User: The target is D-alanine--poly(phosphoribitol) ligase subunit 2 from Paenibacillus.

Target sequence: MDMKLAENITAIVGRLLRLSEAVDPDTDLALLGLDSMSAVGLVVELEAVFDIAFEDDELLLKHFDTIRKIAAKVEQKRALAG

Starting minibinder: PELKIIRAMYRLLRAYNEELERELRESGDRDEALERLRIESEEIIMRFEDAFENGDLDDEKIAELRELARPFFEALDRFRRERR

Here is the predicted structure of the unmutated complex.
């Protein structure tokens, strides 16, 4: 996992969910308040910040369980964009 | 930005509809809750598609679509949480 990428994603998620503490990469984000509505906002922000495009089946909430999962997906999409 | 969010909501609705259809088939069409969610998602998708075909998605229409989808996403999230 790219540590700088993970730090950026953690900051985005923390701001989106209004969290005051650092988020462990393996913490279930649903327990921190992530839901389908907020995941839509997360997807749009990730696409803009990292200049990537998700496929439709990649938008499902289950793909956003943890910071680690999100980081892996963003890494994958960035490699395809590059 | 609001248009990007509403288009992302549409894409998510379609993805969930496809997932619900698959799960319903795997259950042998025996899950009433899955069937209700699938039907609801189709109805909301049609409302989004009608709005997109009109071509003029002003702020009022975007807000309308968002509020239409919100209770569905909340119900779906609740359903998934109960099945975890």

However plausible, all structures and binding effects here are predicted rather than measured.

What do the binder substitutions L12I, R22I and D77N do together?

Expert: The modelled interface deteriorates sharply. Binder Leu12 rests against target Leu59 and Leu60, whereas Ile12 trades Leu60 for Val40. Binder Asp77 hydrogen-bonds to target Ser36, including its backbone; Asn77 loses those bonds, and binder Tyr16 loses its own bond to that serine. Binder position 22 makes no lasting contact, so the other two substitutions are likelier causes. The starting design remains the template, the best design so far.

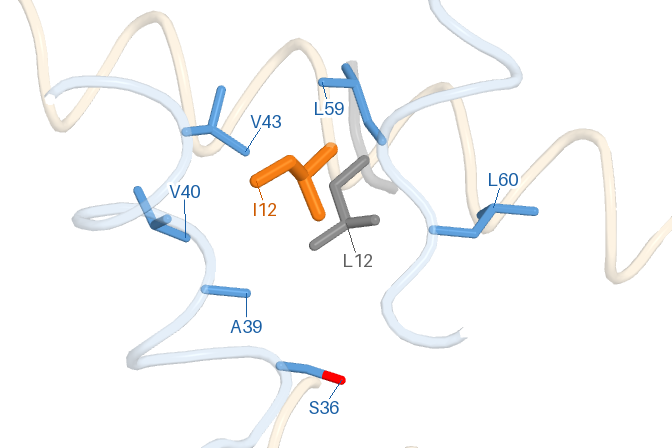
L12I, with the old side chain gray, the new one orange, and target residues including Val40, Leu59 and Leu60 blue. Here and below, any dashes link polar atoms that lie close in one sampled model; the description keeps to bonds found in a majority of the models.

User: What about R11F, D77N and R84E?

Expert: There is a large deterioration, and the variant cannot be placed reliably on the target. In the template, binder Arg11 forms salt bridges with target Glu47 and Asp56 and hydrogen-bonds to the backbone of target Phe54. Phenylalanine can do neither, though its effect cannot be separated from the other substitutions.

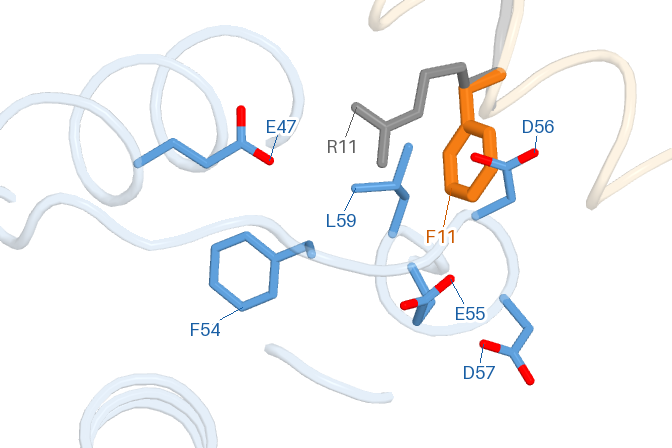
R11F, overlaid on the template's pose, near target Glu47, Phe54 and Asp56.

User: And L12F alone?

Expert: The modelled interface improves. Phe12, on the binder's first helix, keeps the contacts with target Leu59 and Leu60 and also reaches Ala39, Val40 and Val43 on a target helix. The larger ring probably fills this hydrophobic patch better. Binder Ala15 and Glu19 gain contacts with target Leu59 and Leu60 respectively, while binder Arg11 loses its packing against target Asp56. This variant becomes the template.

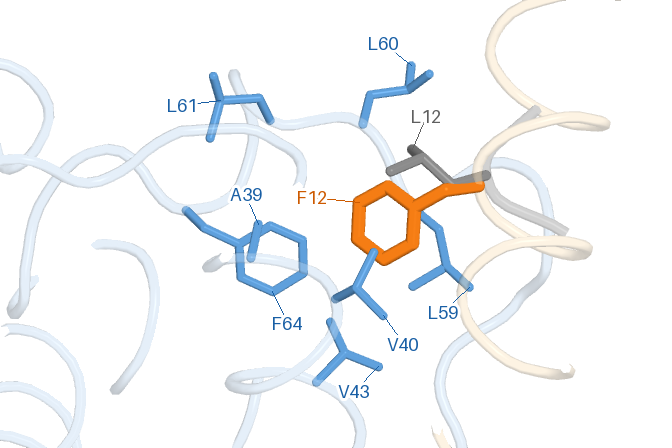
L12F among target Ala39, Val40, Val43, Leu59 and Leu60.

User: What does D59P do?

Expert: The modelled interface is essentially unchanged. Neither aspartate nor proline at this site in the binder's third helix engages the target consistently, which may explain the tolerance. The template keeps Asp59.

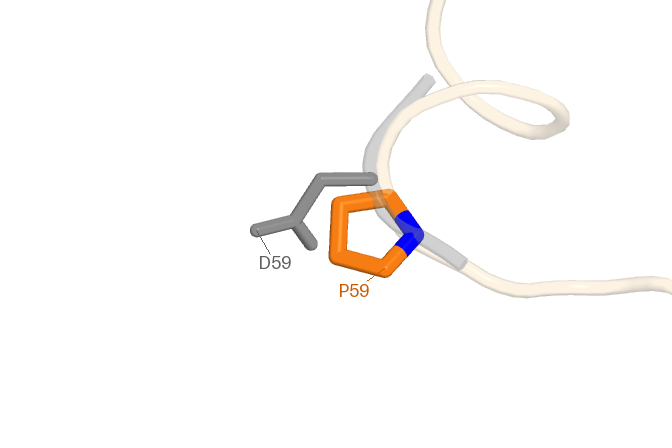
D59P, with no target residue near enough to draw.

User: How does R70E fare?

Expert: It makes little difference and is not adopted. Arginine and glutamate both lie against target Met37 from the binder's third helix, suggesting that this contact uses the side chain's carbon stem more than its charge.

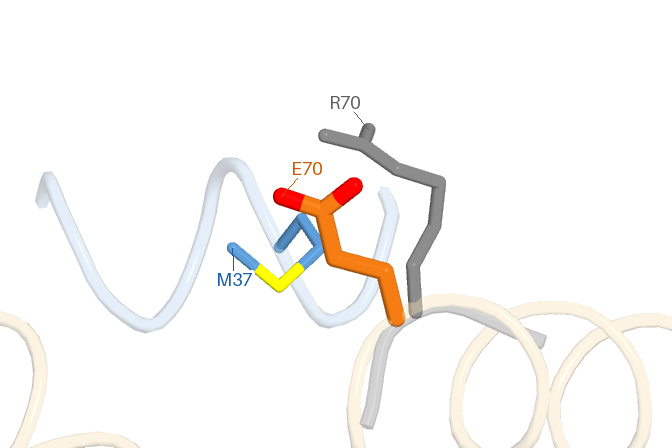
R70E beside target Met37.

User: What happens with D77I?

Expert: The modelled interface deteriorates greatly, leaving no dependable binding arrangement. Asp77, on the binder's third helix, accepts hydrogen bonds from target Ser36, which isoleucine cannot do. Those bonds apparently outweigh any repulsion from nearby target Asp35. The template keeps its aspartate.

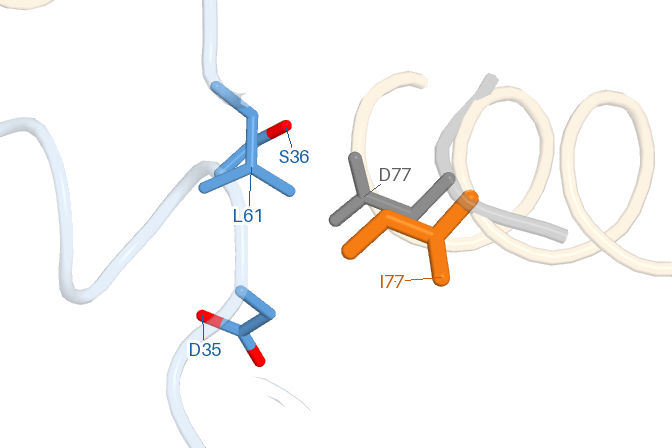
D77I near target Asp35, Ser36 and Leu61.

User: Suppose A8R, F12E, A15G and D77A are combined?

Expert: A severe deterioration follows, and the binder's position becomes uncertain. Judging from the template, binder Arg8 and Glu12 would bring charges to the hydrophobic surface around target Val40. Binder Gly15 removes a methyl group that meets target Leu59 and Leu60, and Ala77 removes the carboxylate that bonds to target Ser36. Any of these could contribute, and none is kept.

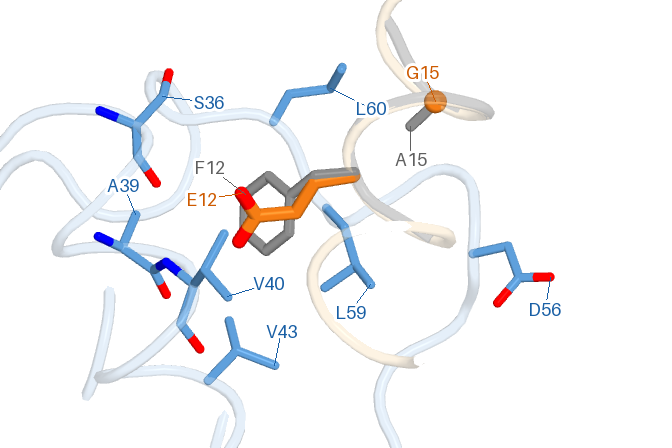
F12E and A15G, overlaid on the template's pose, near target Val40, Val43, Leu59 and Leu60.

User: What about A8T, E19D and E74K?

Expert: These improve the modelled interface, and all enter the template. Binder Ala8 only grazes target Val40 and Val44, while Thr8 sits against both and against Val43. Its small branched side chain plausibly fills spare room. Binder Asp19 keeps Glu19's contact with target Leu60 but lacks its salt bridge to target Lys62, and binder position 74 has no stable contact either way. The added packing is an appealing explanation, although Thr8 is not tested alone.

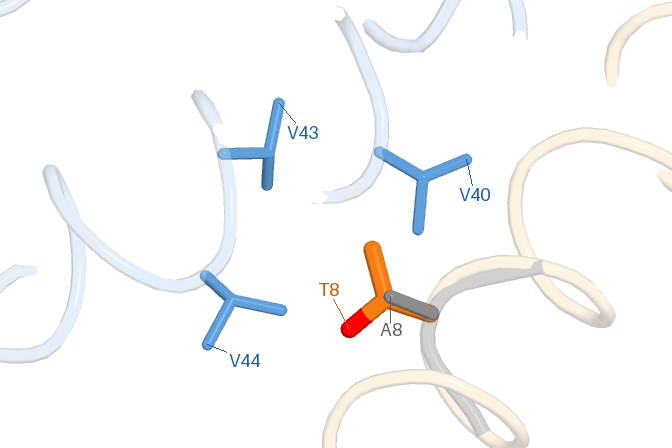
A8T beside target Val40, Val43 and Val44.

User: What does R70E do on this template?

Expert: The modelled interface again holds about level. Binder Glu70 preserves the contact with target Met37 despite the reversed charge, and Arg70 stays in the template.

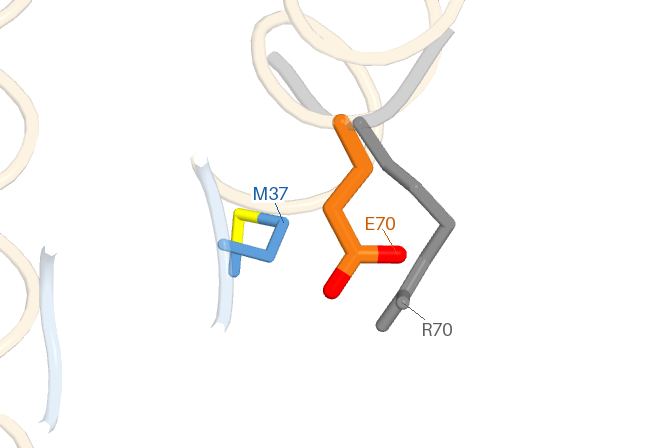
R70E next to target Met37.

User: And M9L?

Expert: The modelled interface deteriorates, so Met9 stays. Both side chains reach from the binder's first helix to target Met37 and Val40, so the contacts do not explain the result. Flexible, unbranched methionine may simply fit better.

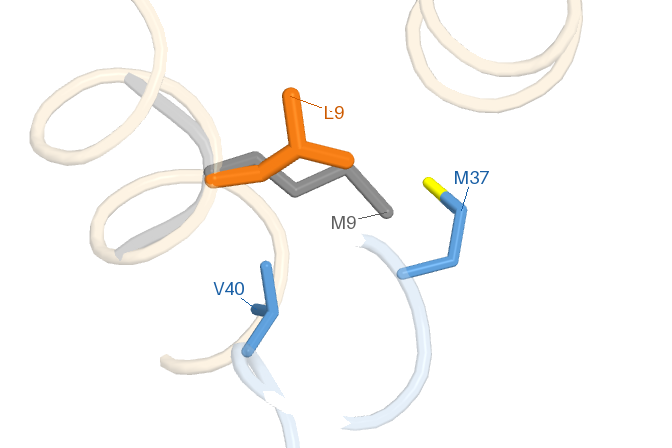
M9L beside target Met37 and Val40.

User: How do K4R, D77L and R84Y fare?

Expert: Together they cause a steep deterioration and are dropped. Binder Arg4 meets target Val44 more fully than Lys4 does, and binder position 84 remains unengaged. However, binder Leu77 only brushes target Asp35 and Leu61, with no hydrogen bonds to Ser36. Binder Tyr16 and Asp19 also lose their packing against target Ser36 and Leu60 respectively. Given the D77I result, losing the aspartate is the likeliest cause.

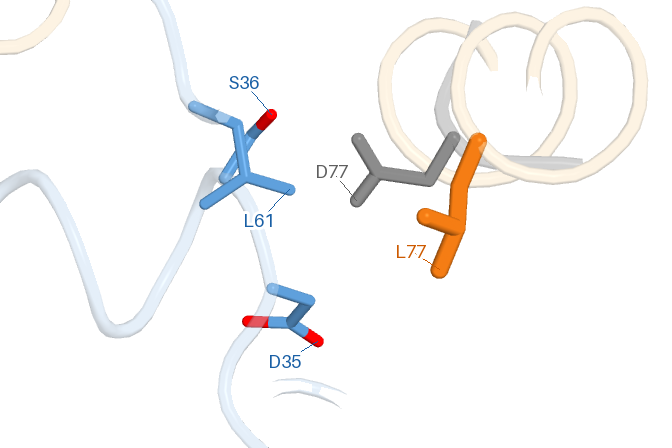
D77L near target Asp35, Ser36 and Leu61.

User: What comes of K4A, I5V, Y16K and D58G?

Expert: The modelled interface deteriorates markedly, and the template stands. Binder Tyr16 lies against target Ser36 and Leu60 and hydrogen-bonds to Ser36 and the Leu61 backbone. Lys16 retains only the bond to Ser36, so the missing ring and hydroxyl may matter. Binder Val5 also touches target Val44 more lightly than Ile5 does, while contacts at binder positions 4 and 58 stay marginal or absent.

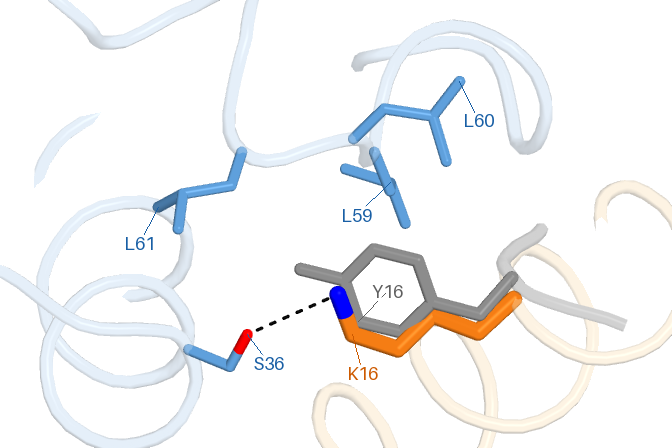
Y16K near target Ser36, Leu60 and Leu61.

User: What about K4T, R11V, F12K and D19Y?

Expert: The deterioration is large, with no trustworthy placement of the binder. Binder Val11 cannot replace arginine's salt bridges to target Glu47 and Asp56, and binder Lys12 would put a charge where phenylalanine meets hydrophobic residues. These seem the main liabilities, although the other substitutions may contribute. The template is unchanged.

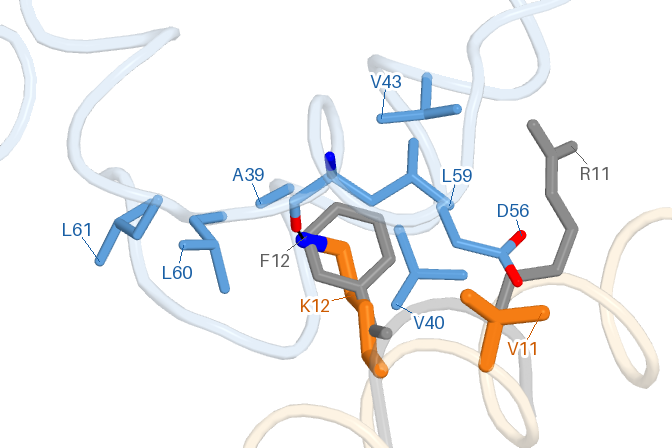
F12K and R11V near target Val40, Val43, Asp56 and Leu59.

User: And M9L with Y16F and D19H?

Expert: The modelled interface deteriorates strongly, so none is retained. Without the hydroxyl, binder Phe16 loses the hydrogen bonds to target Ser36 and Leu61 and only skims Ser36. Binder His19 loses the contact with target Leu60, while binder Leu9 still meets target Met37 and Val40. M9L alone costs less, suggesting added harm from Y16F, D19H or both.

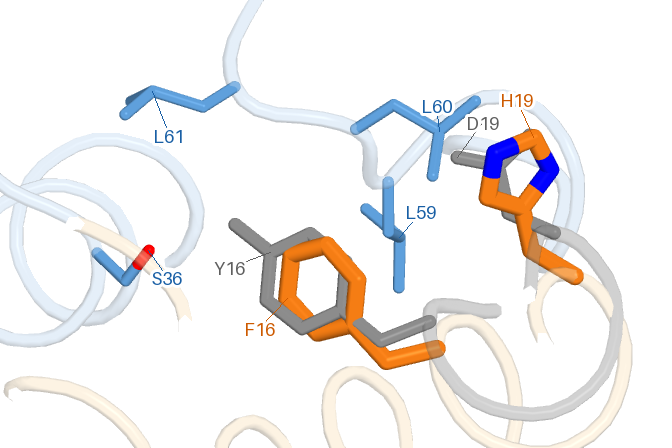
Y16F and D19H near target Ser36, Leu60 and Leu61.

User: What do T8A, F12A and F73P do?

Expert: They bring a major deterioration, and the binding arrangement is unresolved. The alanines remove binder bulk that covers target Val40 and Val43. Proline replaces a ring that rests on target Ser36 and Met37, and may also distort the binder's third helix. These effects cannot be separated, and the template stays.

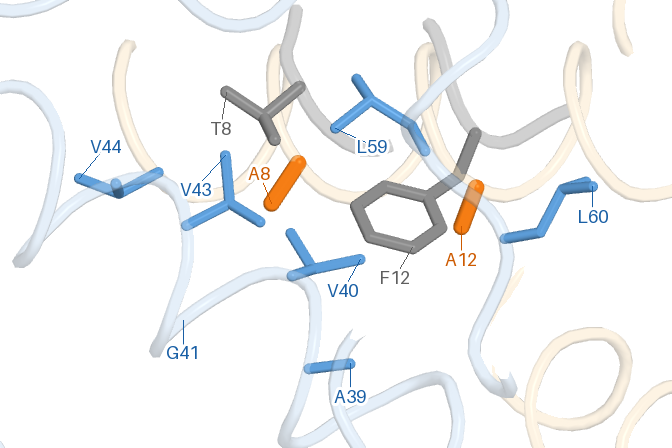
F12A and T8A, overlaid on the template's pose, near target Val40, Val43, Val44 and Leu59.

User: How about K4A, I5V, D29G and L76A?

Expert: The modelled interface improves, making this variant the template. The contacts do not show why. Binder Ala4 grazes target Val44 as lysine does, and binder Val5 makes lighter contact there than isoleucine. Binder positions 29, in a loop, and 76, in the third helix, have no persistent target contact before or after. Since K4A and I5V are tolerated here, Y16K looks more responsible for the earlier deterioration that includes them.

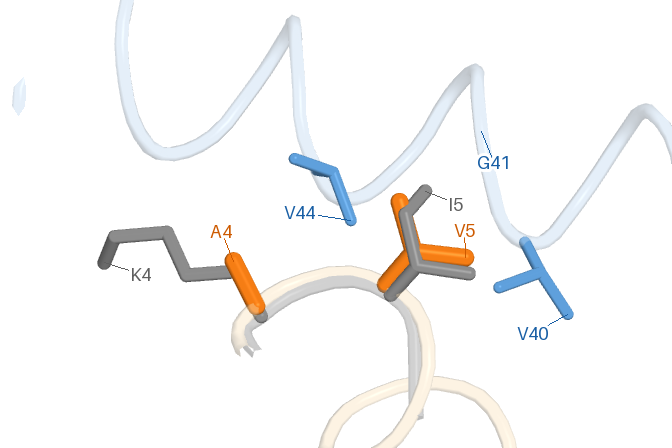
I5V and K4A near target Val40, Gly41 and Val44.

User: What does F73L do?

Expert: On its own, it makes the modelled interface deteriorate sharply. Binder Leu73 still contacts target Ser36 and Met37, but binder Tyr16 loses its hydrogen bond to the backbone of target Leu61. The phenylalanine ring may help hold that neighbouring interaction in place, and it stays in the template.

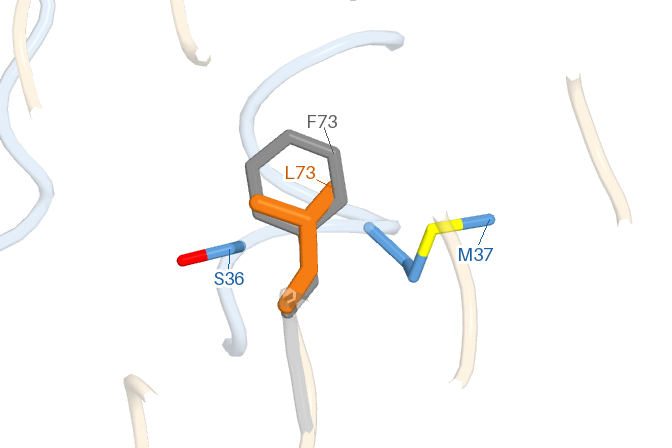
F73L beside target Ser36 and Met37.

User: And V5M, R11Y and D77Y?

Expert: The modelled interface deteriorates heavily, and the new contacts cannot be read with confidence. Binder Val5 is peripheral, but the tyrosines replace both Arg11, which pairs with target Glu47 and Asp56, and Asp77, which bonds to target Ser36. Bulky neutral rings probably reproduce neither interaction. The variant is set aside.

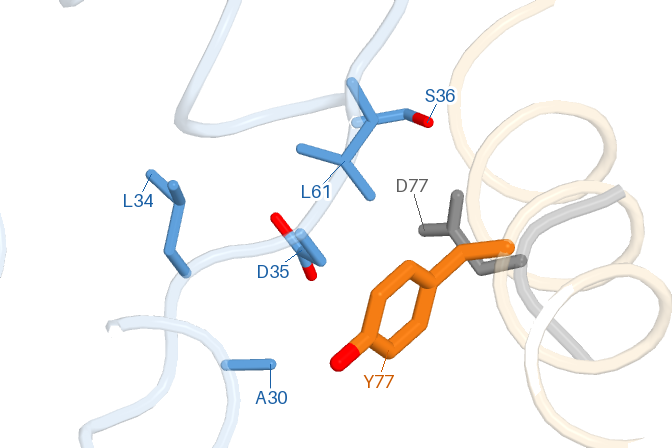
D77Y, overlaid on the template's pose, near target Asp35, Ser36 and Leu61.

User: Which design is best overall, and what does this target want from a binder?

Expert: The best carries K4A, I5V, A8T, L12F, E19D, D29G, E74K and L76A. Its interface is confidently predicted and greatly improved over the start.

Final sequence: PELAVIRTMYRFLRAYNEDLERELRESGGRDEALERLRIESEEIIMRFEDAFENGDLDDEKIAELRELARPFFKAADRFRRERR

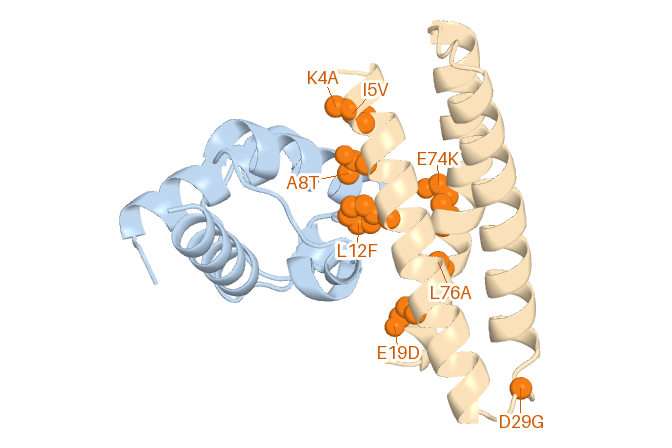
The final complex, with the target pale blue, the binder pale orange, and side chains that differ from the start as orange spheres.

The predictions favor a hydrophobic centre flanked by specific polar contacts. On the binder's first helix, aromatic Phe12 covers target Ala39, Val40, Val43 and Leu59, and is the only improvement traced to a single substitution. Small, branched Thr8 appears to suit the target's valines, and binder Met9 is preferred to leucine against target Met37 and Val40.

Around that centre, they favor positive Arg11 facing target Glu47 and Asp56, and Tyr16 with its hydroxyl available to target Ser36 and the Leu61 backbone. On the binder's third helix, they favor aromatic Phe73 against target Ser36 and Met37, and the short carboxylate of Asp77 bonded to Ser36. Binder positions 59 and 70 tolerate the substitutions tried.

The predictions argue against replacing binder Asp77, since every variant doing so deteriorates greatly, and against leucine at binder positions 9 or 73, even though it touches the same target residues. On evidence from combined substitutions only, they also disfavor a charged or tiny side chain at binder position 12 and the loss of Arg11 or Tyr16.